# Predicted effects of paired changes in an antibody Fv against a bacterial pterin-4-alpha-carbinolamine dehydratase

The target is a putative pterin-4-alpha-carbinolamine dehydratase from Bacteria.

Target sequence: MNTTDLVTKSCTPCQGGIPPMACEIAETYLGNVPGWELQDNATKLKRKFQFENFMGAMAFAQKVGILCETEGHHPDICFGWGYCKIVFQTHKINGLHENDFIMAAKVNEISDQ

Starting antibody Fv, heavy chain (HC) then light chain (LC), each numbered sequentially: VH: QVQLVQSGAEVKKPGSSVKVSCKASGGSLSFNDVSWVRQAPGQGLEWMGWIFTFYGIANYAQKFQGRVIITADESSNTAYMELNSLKSEDTAVYYCAKARNSVVEVEGKTVNQLRIIWGQGTMVTVSS VL: DIVLTQTPLSLPVSLGDQASISCRSSQSLLNDDGINLLHWYLQKPGQSPKLLIYKASDRISGVPDRFSGSGSGTDFTLKISRVEAEDLGVYFCSQTYDFNSRTFGAGTKLELK

The two are predicted to dock like this:
């Protein structure tokens, strides 16, 4: 049962030396972040957003950047004409952590207007 | 779901001005422009201009340059279109429109798709 | 301004008929990224326009698959394989190739004979 409201949580520092989230658990979390997909054997969490032009993609990338700096958990962001692609991973564990899904939920909130 | 809710109908005299509001509820005006489009009775659609609220940049169709002002207030989540020096041919329904991201199911998989949402329209009647 | 010429302006049909609507642009709408920035809307009486087809051929979710868009460059077509009562109204093509001077076709009224 995915009753946790990820968007209300804050990221916590990830302690090194723990294993990355198991694929089965990541699939469960994925149900709470519509539009995101697992990548590279469930070690990355990705979503590609669509826009009418380059300016929209750039504006979204900026707002996501501000959010991620505030939370202290950062993605790779790639944008071009009509799209912005966001990829989360927890580098300390070479995989996914709850923080990645917390951030994905918060990104969804600012995009779902 | 996000909706665009416009201000009510107005009756104006020639030479006056009108300011139509477009409030986003259930969402934000950021990331895609807000466009204004009008439709005179029995006529087609005519694009007037846009505003990109995140950067505060507006642009206008040549036909309306000098008569239209499009603004936005992000704190109230509202865009505005002001048309000055009204003439009888400005009688029309005025719409605001914007794109938004939508998550949809295609072949059992969720994907992003742009949607265009429109306000309900605001009738502006210009008569002497 | 980019002129969009729709034909026909009036299209009387019987329910179950195929319908075909043409939109010709005064200049190519194919951008440098290989995207045709031509869109199709339906406006029913007393309602705001509703997007049906984005980027010439991408059907919006919830739009029946009897609607299809095709064409590239200057010539575009909207087809309805079997007209239903809910399909009656005015169809507009629209271009966003010139983002600062967007235009619409004059409209095609799909109506019962």
């Amino acid at each position: 049962m995915n009753t946790t409201d990820l968007v209300t949580k804050s990221c916590t520092p990830c302690q090194g030396g723990i294993p990355p989230m198991a694929c089965e658990i990541a699939e469960t979390y994925l149900g709470n972040v519509p539009g995101w997909e697992l990548q590279d054997n469930a070690t990355k969490l990705k979503r590609k957003f669509q826009f009418e032009n380059f300016m929209g993609a750039m504006a979204f990338a900026q707002k996501v950047g501000i959010l991620c700096e505030t939370e202290g958990h950062h993605p790779d962001i790639c944008f071009g004409w009509g799209y912005c692609k966001i990829v989360f991973q927890t580098h300390k564990i070479n995989g996914l952590h709850e923080n990645d899904f917390i951030m994905a939920a918060k990104v969804n909130e600012i995009s779902d207007q | 779901q996000v909706q665009l809710v416009q201000s009510g109908a107005e009756v104006k005299k020639p030479g006056s001005s009108v300011k139509v509001s477009c409030k986003a509820s259930g969402g934000s005006l950021s990331f895609n422009d807000v466009s204004w489009v009008r439709q005179a009775p029995g006529q087609g659609l005519e694009w007037m201009g846009w505003i990109f609220t995140f950067y505060g940049i507006a642009n206008y169709a040549q036909k309306f340059q000098g008569r239209v002002i499009i603004t936005a207030d992000e704190s109230s989540n509202t865009a505005y279109m002001e048309l000055n020096s009204l003439k009888s041919e400005d009688t029309a329904v005025y719409y605001c429109a914007k794109a938004r991201n939508s998550v949809v199911e295609v072949e059992g998989k969720t994907v992003n798709q742009l949607r265009i949402i429109w306000g309900q329209g605001t009738m502006v009647t210009v008569s002497s | 301004d980019i002129v969009l010429t729709q034909t026909p302006l009036s299209l009387p049909v019987s329910l179950g008929d195929q319908a075909s609507i043409s939109c010709r642009s005064s200049q190519s709408l194919l951008n440098d990224d290989g995207i045709n920035l031509l869109h199709w809307y339906l406006q029913k009486p007393g309602q705001s326009p509703k997007l049906l087809i984005y980027k010439a051929s991408d059907r919006i979710s919830g739009v029946p698959d009897r609607f299809s868009g095709s064409g590239s460059g200057t010539d575009f077509t909207l087809k309805i394989s079997r007209v239903e009562a809910e399909d009656l109204g005015v169809y507009f093509c629209s271009q966003t190739y010139d983002f600062n001077s967007r235009t619409f076709g004059a409209g095609t009224k799909l109506e019962l004979k």

Every structure and every binding effect reported here is a computed prediction; nothing was measured.

## 1. HC Phe52Leu and HC Asn101Thr

The first mutant combines Phe52Leu in CDR-H2 with Asn101Thr in CDR-H3, both in HC. It is predicted to bind far more tightly than the starting design and becomes the incumbent.

Phe52 packs against Met55, Gly56 and Ala59 on a target helix, whereas Leu52 keeps only Met55. Asn101 lies along target residues Phe49 and Gln50 and hydrogen-bonds to the backbone of Gln50. Thr101 retains that bond and the packing on Phe49. Elsewhere, HC Ile116 gains contact with target Glu52, while HC Phe31 loses Phe51 and Ala59. The contact list shrinks overall, so it does not explain the size of the gain, and the two changes cannot be separated. What it does show is that a small polar threonine can preserve the bond to the target strand.

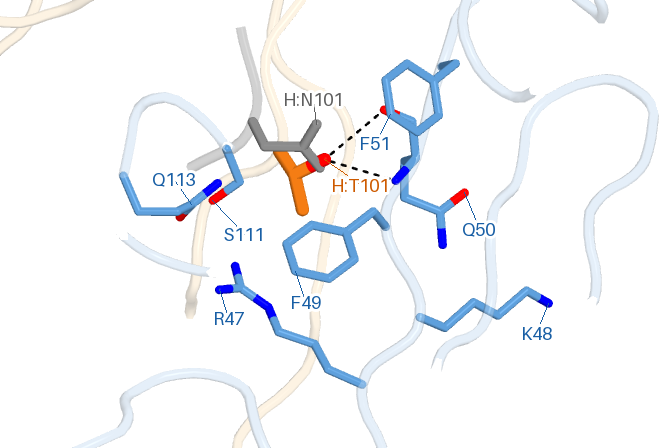
Close-up of HC Asn101Thr, with the old side chain in gray, the new one in orange and target residues, including Phe49 and Gln50, in blue. In every panel, a dashed line is a polar contact in that particular model; the text follows the consensus of the predictions, so the two can differ.

## 2. HC Tyr55Thr and LC Arg102Ser

This mutant pairs Tyr55Thr in CDR-H2 of HC with Arg102Ser in CDR-L3 of LC. It is expected to be a much weaker binder than the incumbent, which stays in place.

Tyr55 covers target residues Met55, Met58, Ala59 and Gln62, and also hydrogen-bonds to Gln62. Thr55 makes no lasting contact with the target. LC Arg102 only grazes target Glu52 to begin with, and Ser102 does not reach the target at all; nearby, LC Phe99 loses its packing on Glu52. The likeliest reason is the lost aromatic surface over the target's methionines, since threonine is too small to replace it, though the LC change may contribute.

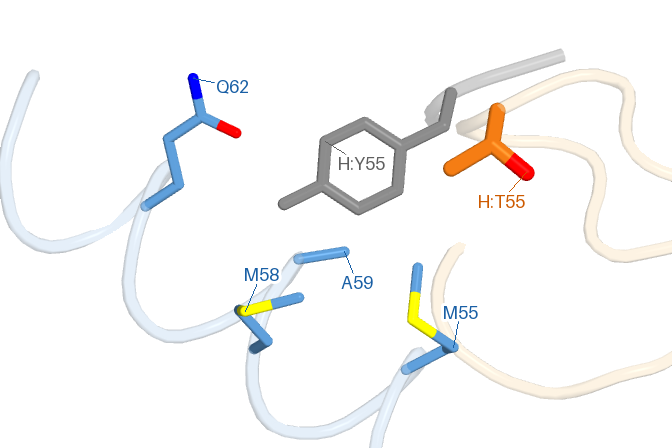
Close-up of HC Tyr55Thr with target Met55, Met58, Ala59 and Gln62.

## 3. HC Asp33Ser and HC Trp50Tyr

Here Asp33Ser in CDR-H1 is combined with Trp50Tyr in CDR-H2, both in HC. Predicted binding is essentially unchanged, so the incumbent is kept.

Asp33 sits near target Glu52, placing two negative charges close together. Ser33 removes one of them and hydrogen-bonds to Glu52. Residue 50 has no steady contact with the target as either tryptophan or tyrosine, and HC Tyr55 loses its packing on target Met58. Relief of charge repulsion would be expected to help, but no net benefit appears. It may be offset by the loss at Tyr55 or by the change at position 50; the contacts do not settle which.

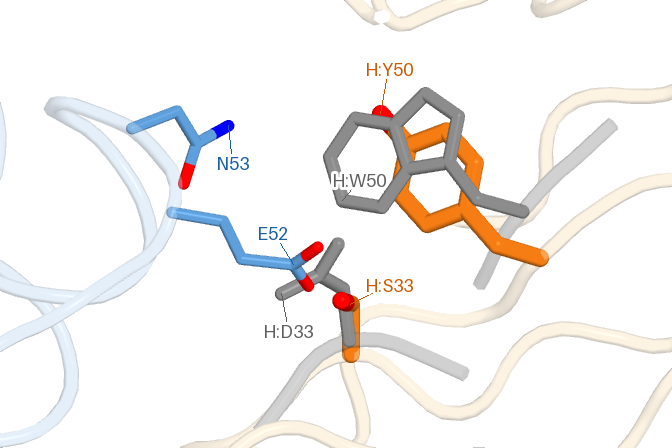
Close-up of HC Asp33Ser and Trp50Tyr with target Glu52 and Asn53.

## 4. HC Ala58Thr and HC Arg100His

The next mutant carries Ala58Thr in CDR-H2 and Arg100His in CDR-H3 of HC. It scores above the incumbent in the predictions and replaces it.

Residue 58 does not touch the target before or after the change. Arg100 brushes target Asp112, and His100 makes similarly light contact with Ser111 and Asp112. The clearer differences lie in CDR-H1: the backbones of HC Gly27 and Ser28 now hydrogen-bond to the backbones of target Asp112 and Ser111, and HC Phe31 packs on Ala59 again. These added contacts are consistent with the gain, but they do not show which change brings it about.

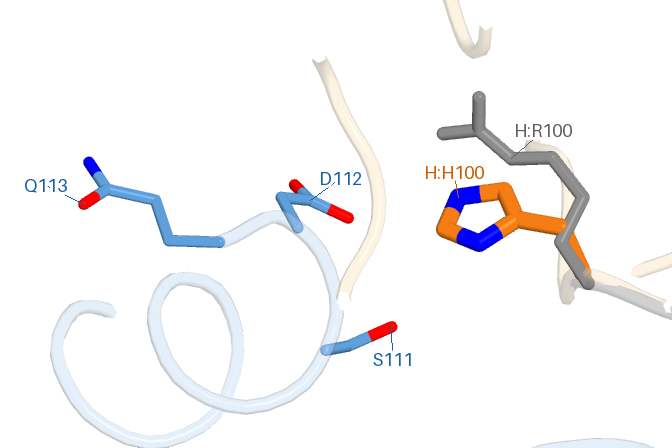
Close-up of HC Arg100His with target Ser111, Asp112 and Gln113.

## 5. HC Val34Ala and HC Ile116Phe

Val34Ala in CDR-H1 and Ile116Phe in CDR-H3 are both HC changes. Together they make the modelled interaction much weaker, and the incumbent carries on.

Val34 has no steady target contact, and neither does Ala34. Ile116 packs on target Glu52, as does Phe116. LC Arg102 even gains a salt bridge with Glu52, pairing opposite charges. Nothing in these contacts accounts for so large a drop. The cause may lie within the antibody itself, but the model gives no direct evidence of that.

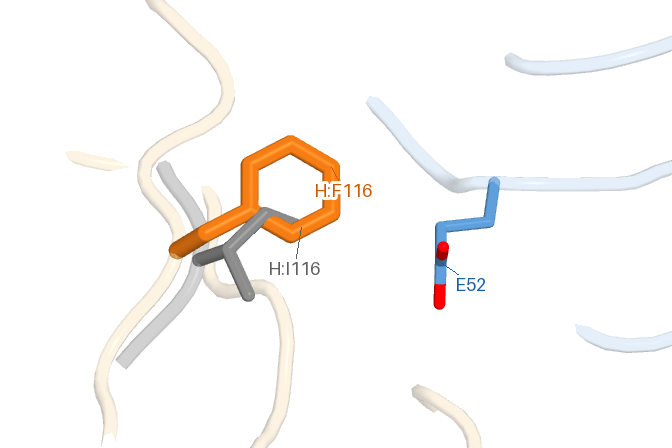
Close-up of HC Ile116Phe with target Glu52.

## 6. HC Phe31Gly and LC Asn31Ser

This mutant changes residue 31 in both chains: Phe31Gly in CDR-H1 of HC and Asn31Ser in CDR-L1 of LC. Predicted binding is greatly reduced, and the incumbent remains.

HC Phe31 packs among target residues Ala59, Phe60, Lys63 and Ile110. Gly31, with no side chain, merely grazes Ala59 and Lys63. LC Asn31 makes only slight contact with target Trp81, which Ser31 loses. The backbone bonds from HC Gly27 and Ser28 disappear as well. New contacts form, including a hydrogen bond from HC Ser30 to Lys63 and a salt bridge from LC Arg102 to Glu52, but they do not compensate. Loss of the aromatic ring from a largely nonpolar site is the probable main cause.

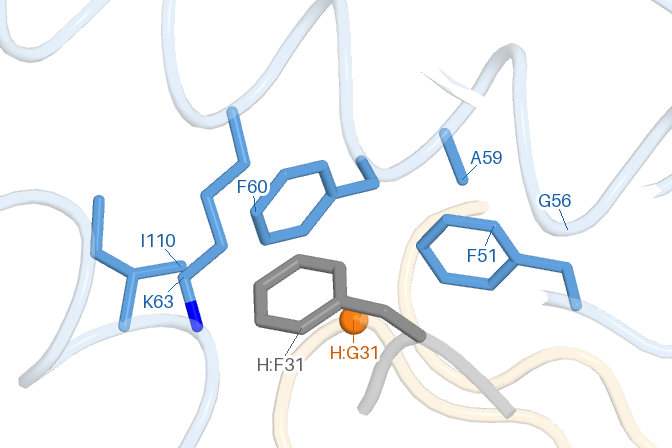
Close-up of HC Phe31Gly with target residues including Ala59, Phe60, Lys63 and Ile110.

## 7. HC Gly26Pro and HC Tyr55Lys

Gly26Pro, at the start of CDR-H1, joins Tyr55Lys in CDR-H2, again both in HC. The mutant is predicted to bind far more weakly, leaving the incumbent in place.

Tyr55 packs on target Met55, Met58 and Ala59 and hydrogen-bonds to Gln62; Lys55 retains only a glancing contact with Gln62. Gly26 lightly touches target Asp112, and Pro26 does not. HC Ser28 now bonds through its backbone to Asp112, and HC Lys98 forms a salt bridge with the same residue, but the earlier backbone bonds at Gly27 and Ser28 are lost. A flexible, charged lysine is probably a poor substitute for an aromatic ring over methionines, although proline may add to the harm.

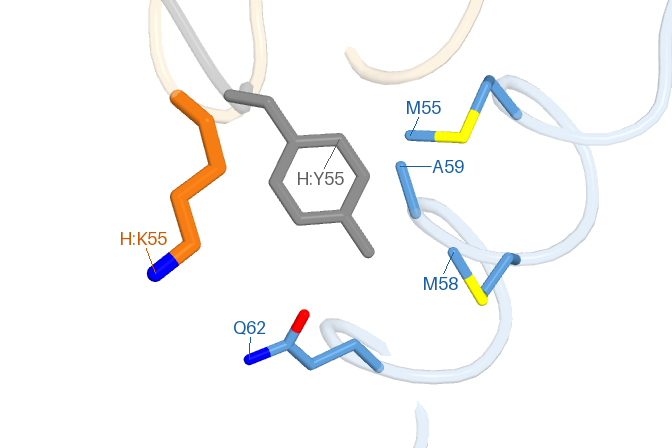
Close-up of HC Tyr55Lys with target Met55, Met58, Ala59 and Gln62.

## 8. HC Phe31Ile and HC Phe54Val

Two HC phenylalanines become smaller aliphatic residues: Phe31Ile in CDR-H1 and Phe54Val in CDR-H2. The mutant scores far below the incumbent in the predictions and is not carried forward.

Ile31 still packs on target Phe60, Lys63 and Ile110 but loses Ala59. Phe54 spans Ala59, Gln62 and Lys63, while Val54 reaches only Ala59. The backbone bonds from HC Gly27 and Ser28 vanish too, despite a new salt bridge between LC Arg102 and Glu52. Both replacements are hydrophobic, so the likely deficit is size and aromatic surface rather than polarity.

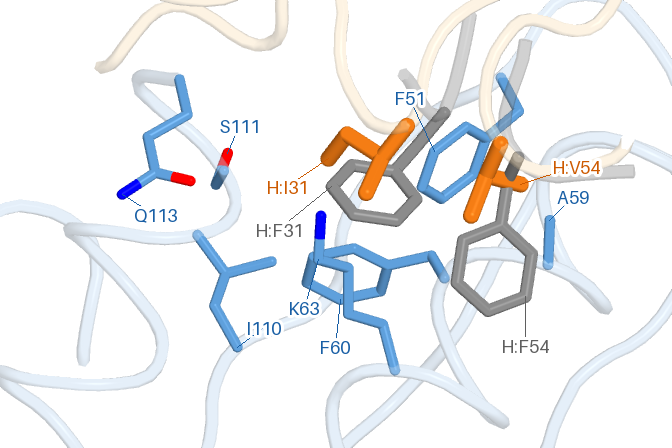
Close-up of HC Phe31Ile and Phe54Val with target residues including Ala59, Phe60, Lys63 and Ile110.

## 9. HC Ser28Phe and HC Thr101Lys

Ser28Phe in CDR-H1 and Thr101Lys in CDR-H3 are introduced together in HC. This mutant is expected to be a much weaker binder, so the incumbent stands.

In the incumbent, Ser28 bonds backbone to backbone with target Ser111, while Thr101 packs on Phe49 and hydrogen-bonds to the backbone of Gln50. The model of the mutant is too uncertain to say which contacts survive. Lysine may be unwelcome at 101 because the neighboring target strand already carries positive Arg47 and Lys48, but the bulky change at 28 could matter equally.

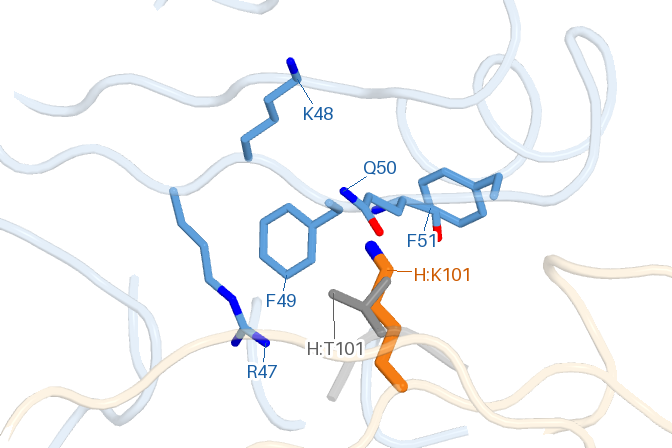
Close-up of HC Thr101Lys with target residues including Arg47, Lys48, Phe49 and Gln50.

## 10. HC Gly26Leu and HC Leu52Met

This HC mutant has Gly26Leu in CDR-H1 and Leu52Met in CDR-H2. Its predicted binding is reduced, though not drastically, and the incumbent is retained.

Met52 packs on target Met55 just as Leu52 does, and residue 26 still only skims Asp112. The differences appear around them: the backbone bond of HC Ser28 moves from Ser111 to Gln113, HC Phe54 loses Lys63 and HC Leu114 loses Glu52. These small losses fit the weaker prediction, but neither change can be singled out.

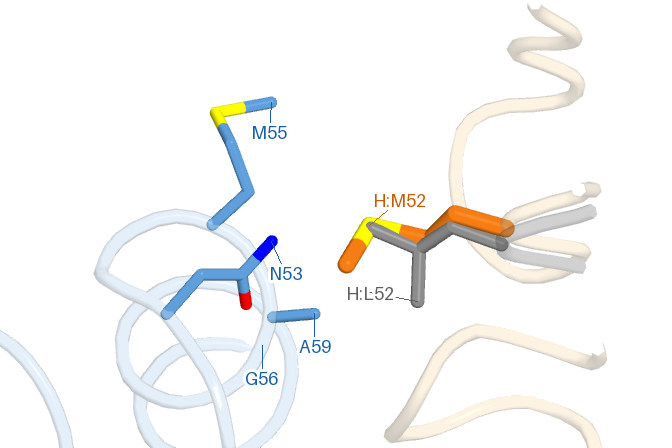
Close-up of HC Leu52Met with target Asn53, Met55, Gly56 and Ala59.

## 11. HC Gly27His and HC Phe54Lys

Gly27His in CDR-H1 is paired with Phe54Lys in CDR-H2 of HC. The modelled interaction becomes much weaker, and the incumbent is unchanged.

Gly27 contributes a backbone-to-backbone bond with target Asp112, and Phe54 packs on Ala59, Gln62 and Lys63. No dependable arrangement is predicted for the mutant, so the fate of these contacts is unknown. Lysine at 54 would bring a positive charge toward target Lys63 while removing an aromatic ring, a plausible reason for the drop.

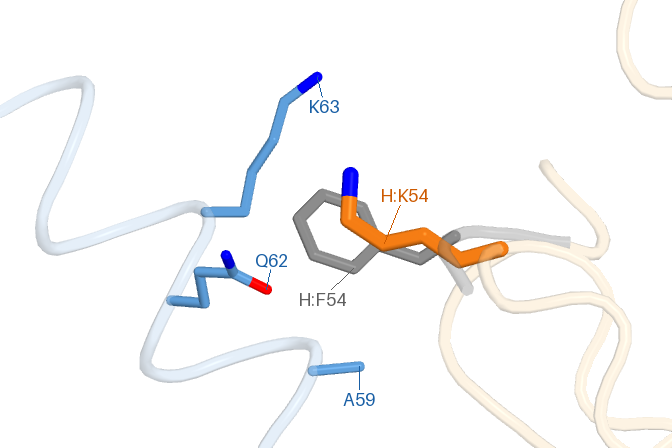
Close-up of HC Phe54Lys with target Ala59, Gln62 and Lys63.

## 12. HC Ser28Ala and HC Leu114Lys

The HC changes here are Ser28Ala in CDR-H1 and Leu114Lys in CDR-H3. The mutant is predicted to bind far more weakly than the incumbent, which is kept.

Leu114 packs on target Gln50, Phe51 and Glu52, and Ser28 holds Ser111 through its backbone. Again the mutant's placement is unreliable, so its contacts cannot be compared. Lysine could in principle attract Glu52, but its charge suits packing on Phe51 poorly, which may be why no benefit is predicted.

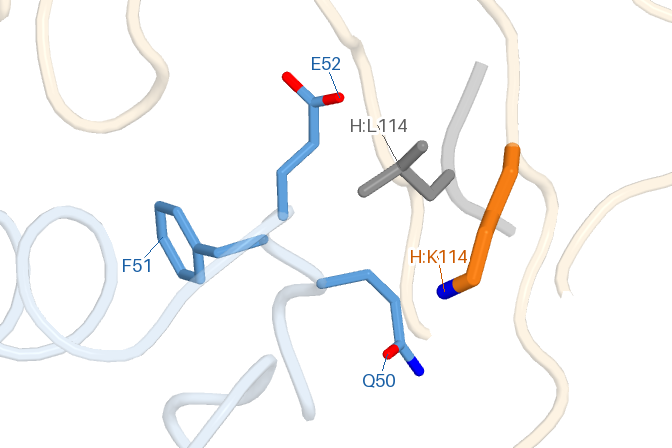
Close-up of HC Leu114Lys, laid onto the earlier design's pose, with target Gln50, Phe51 and Glu52.

## 13. HC Ala99Ser and HC Gln113Glu

Ala99Ser and Gln113Glu both fall in CDR-H3 of HC. Predicted binding is improved, and this mutant becomes the incumbent.

Residue 99 packs on target Glu52 both as alanine and as serine. Residue 113 barely meets Gln50 in either form. The one added contact is a hydrogen bond from HC His100 to target Asp112, which may contribute to the gain. Since the direct contacts of the changed residues scarcely differ, their separate effects remain unknown.

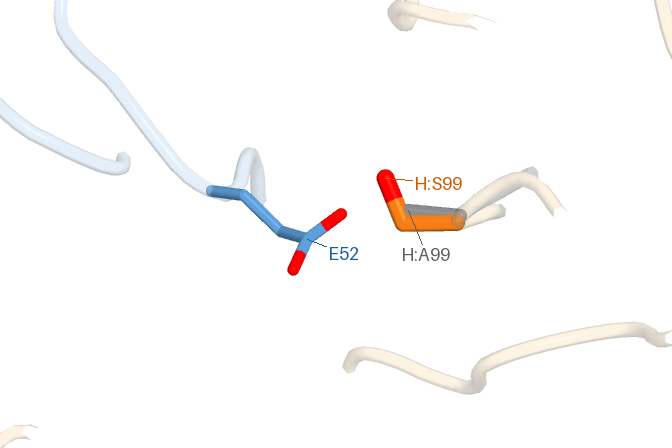
Close-up of HC Ala99Ser with target Glu52.

## 14. HC Gly27His and HC Val103Tyr

Gly27His in CDR-H1 returns, now alongside Val103Tyr in CDR-H3 of HC. The mutant scores below the incumbent in the predictions and is set aside.

His27 preserves the backbone bond to target Asp112, and Tyr103 packs on Pro34 and Gly35 as Val103 does. However, HC His100 loses its hydrogen bond to Asp112, and HC Ile116 no longer packs on Glu52. Those losses may explain the decline; the larger tyrosine gains no additional target residue.

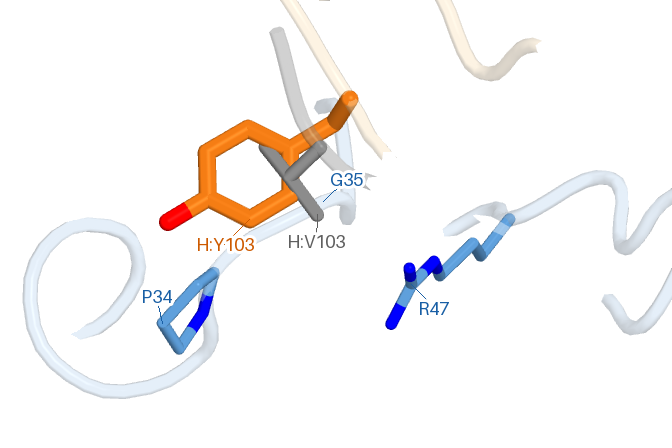
Close-up of HC Val103Tyr with target Pro34, Gly35 and Arg47.

## 15. HC Thr101Trp and HC Leu114Gln

Two CDR-H3 residues of HC change: Thr101Trp and Leu114Gln. Predicted binding falls sharply, and the incumbent remains.

Trp101 leaves Phe49 and packs on target Gln50, Phe51 and Glu52, with a backbone hydrogen bond to Gln113. Gln114 exchanges leucine's packing on Gln50, Phe51 and Glu52 for a hydrogen bond to Glu52. HC Asn32 and Ser99 also gain bonds to residue 52, yet those from HC Ser28 to Ser111 and HC His100 to Asp112 are lost. The many new contacts do not rescue the mutant. The bulk of tryptophan probably displaces the favored arrangement.

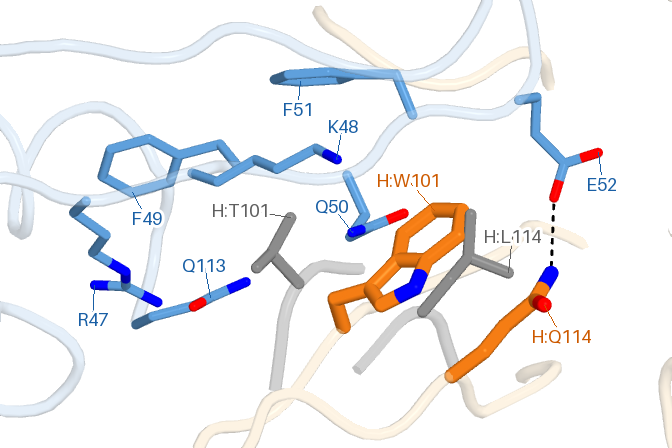
Close-up of HC Thr101Trp and Leu114Gln with target residues including Phe49, Gln50, Phe51 and Glu52.

## 16. HC Ser28Asn and HC Glu113Asp

This HC mutant contains Ser28Asn in CDR-H1 and Glu113Asp in CDR-H3. It is expected to be a much weaker binder, and the incumbent holds.

Asn28 loses the backbone bond to target Ser111 and only grazes Lys63 and Ile110. Asp113 keeps the negative charge and the same faint contact with Gln50. Also gone are the bonds from HC Gly27 and His100 to Asp112 and the packing of HC Phe31 on Ala59. Loss of this polar network fits the result, with residue 28 the nearer suspect, but the pair is not separated.

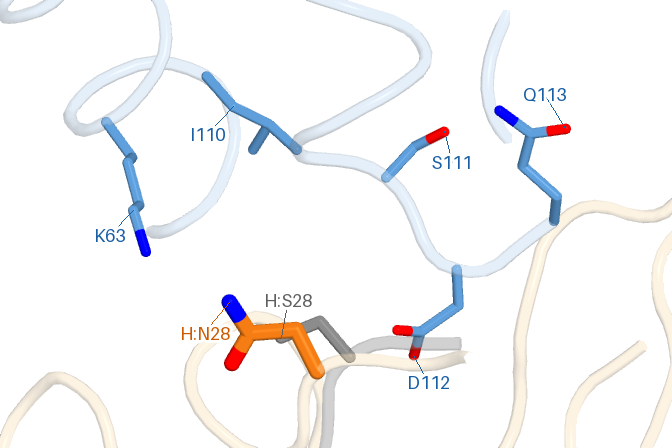
Close-up of HC Ser28Asn with target Lys63, Ile110, Ser111, Asp112 and Gln113.

## 17. HC Gly26Arg and HC Ser28Met

Gly26Arg and Ser28Met both alter CDR-H1 of HC. The mutant is predicted to bind more weakly, so the incumbent is not replaced.

Arg26 packs on target Asp112, where opposite charges should be compatible, and HC Val2 joins it there. Met28 moves its backbone bond from Ser111 to Ile110, and HC Tyr55 gains a bond to the backbone of Met58. HC Gly27, however, loses its backbone bond to Asp112. The new contacts evidently do not repay the disturbance in this loop, though the model does not show why.

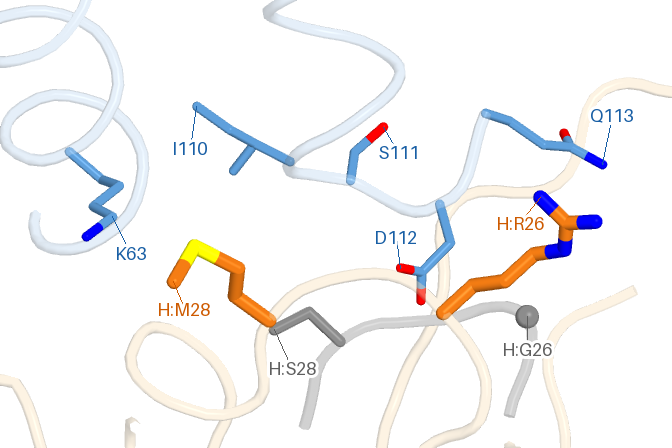
Close-up of HC Ser28Met and Gly26Arg with target Lys63, Ile110, Ser111, Asp112 and Gln113.

## The overall best design

The best design is the mutant from section 13, carrying Leu52, Thr58, Ser99, His100, Thr101 and Glu113 in HC, with LC unchanged. It is predicted to bind far more tightly than the starting design.

Final antibody Fv, HC then LC: VH: QVQLVQSGAEVKKPGSSVKVSCKASGGSLSFNDVSWVRQAPGQGLEWMGWILTFYGITNYAQKFQGRVIITADESSNTAYMELNSLKSEDTAVYYCAKSHTSVVEVEGKTVNELRIIWGQGTMVTVSS VL: DIVLTQTPLSLPVSLGDQASISCRSSQSLLNDDGINLLHWYLQKPGQSPKLLIYKASDRISGVPDRFSGSGSGTDFTLKISRVEAEDLGVYFCSQTYDFNSRTFGAGTKLELK

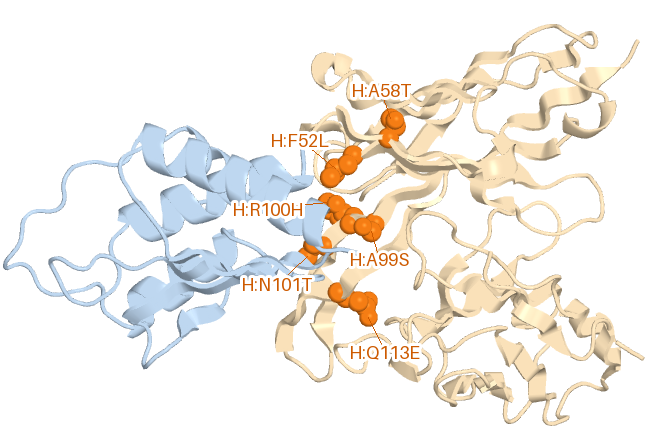
The whole final complex, with the target in pale blue, the binder in pale orange and the side chains that differ from the start as orange spheres.

## What this target wants from a binder

The predictions favor large aromatic side chains from HC against the target helix spanning Met55 to Lys63. Phe31, Phe54 and Tyr55 supply them, and every mutant that replaces one scores far lower, whether the substitute is small, aliphatic or charged. Position 52 is different: leucine is present in a much better mutant, and methionine in a somewhat weaker one.

Along target residues Phe49 to Glu52, the predictions favor a compact, polar threonine at HC 101 and a hydrophobic leucine at 114. Lysine and tryptophan at 101, and lysine and glutamine at 114, all appear in much weaker mutants.

Near target Ser111 and Asp112, the safest course is to leave CDR-H1 residues Gly26, Gly27 and Ser28 alone, since every mutant altering them is predicted to be weaker. Their backbone bonds appear useful, but keeping one is not sufficient, as Gly27His shows. Histidine at HC 100 can add a bond to Asp112.

These lessons carry a shared doubt: all changes came in pairs, so no single effect is isolated. Contact counts alone are also a poor guide, because some mutants gain contacts and still score lower. LC residues Ile35 and Leu37, which pack on target Trp81, and HC Asn112, which bonds to Arg47, were never varied, so their importance remains untested.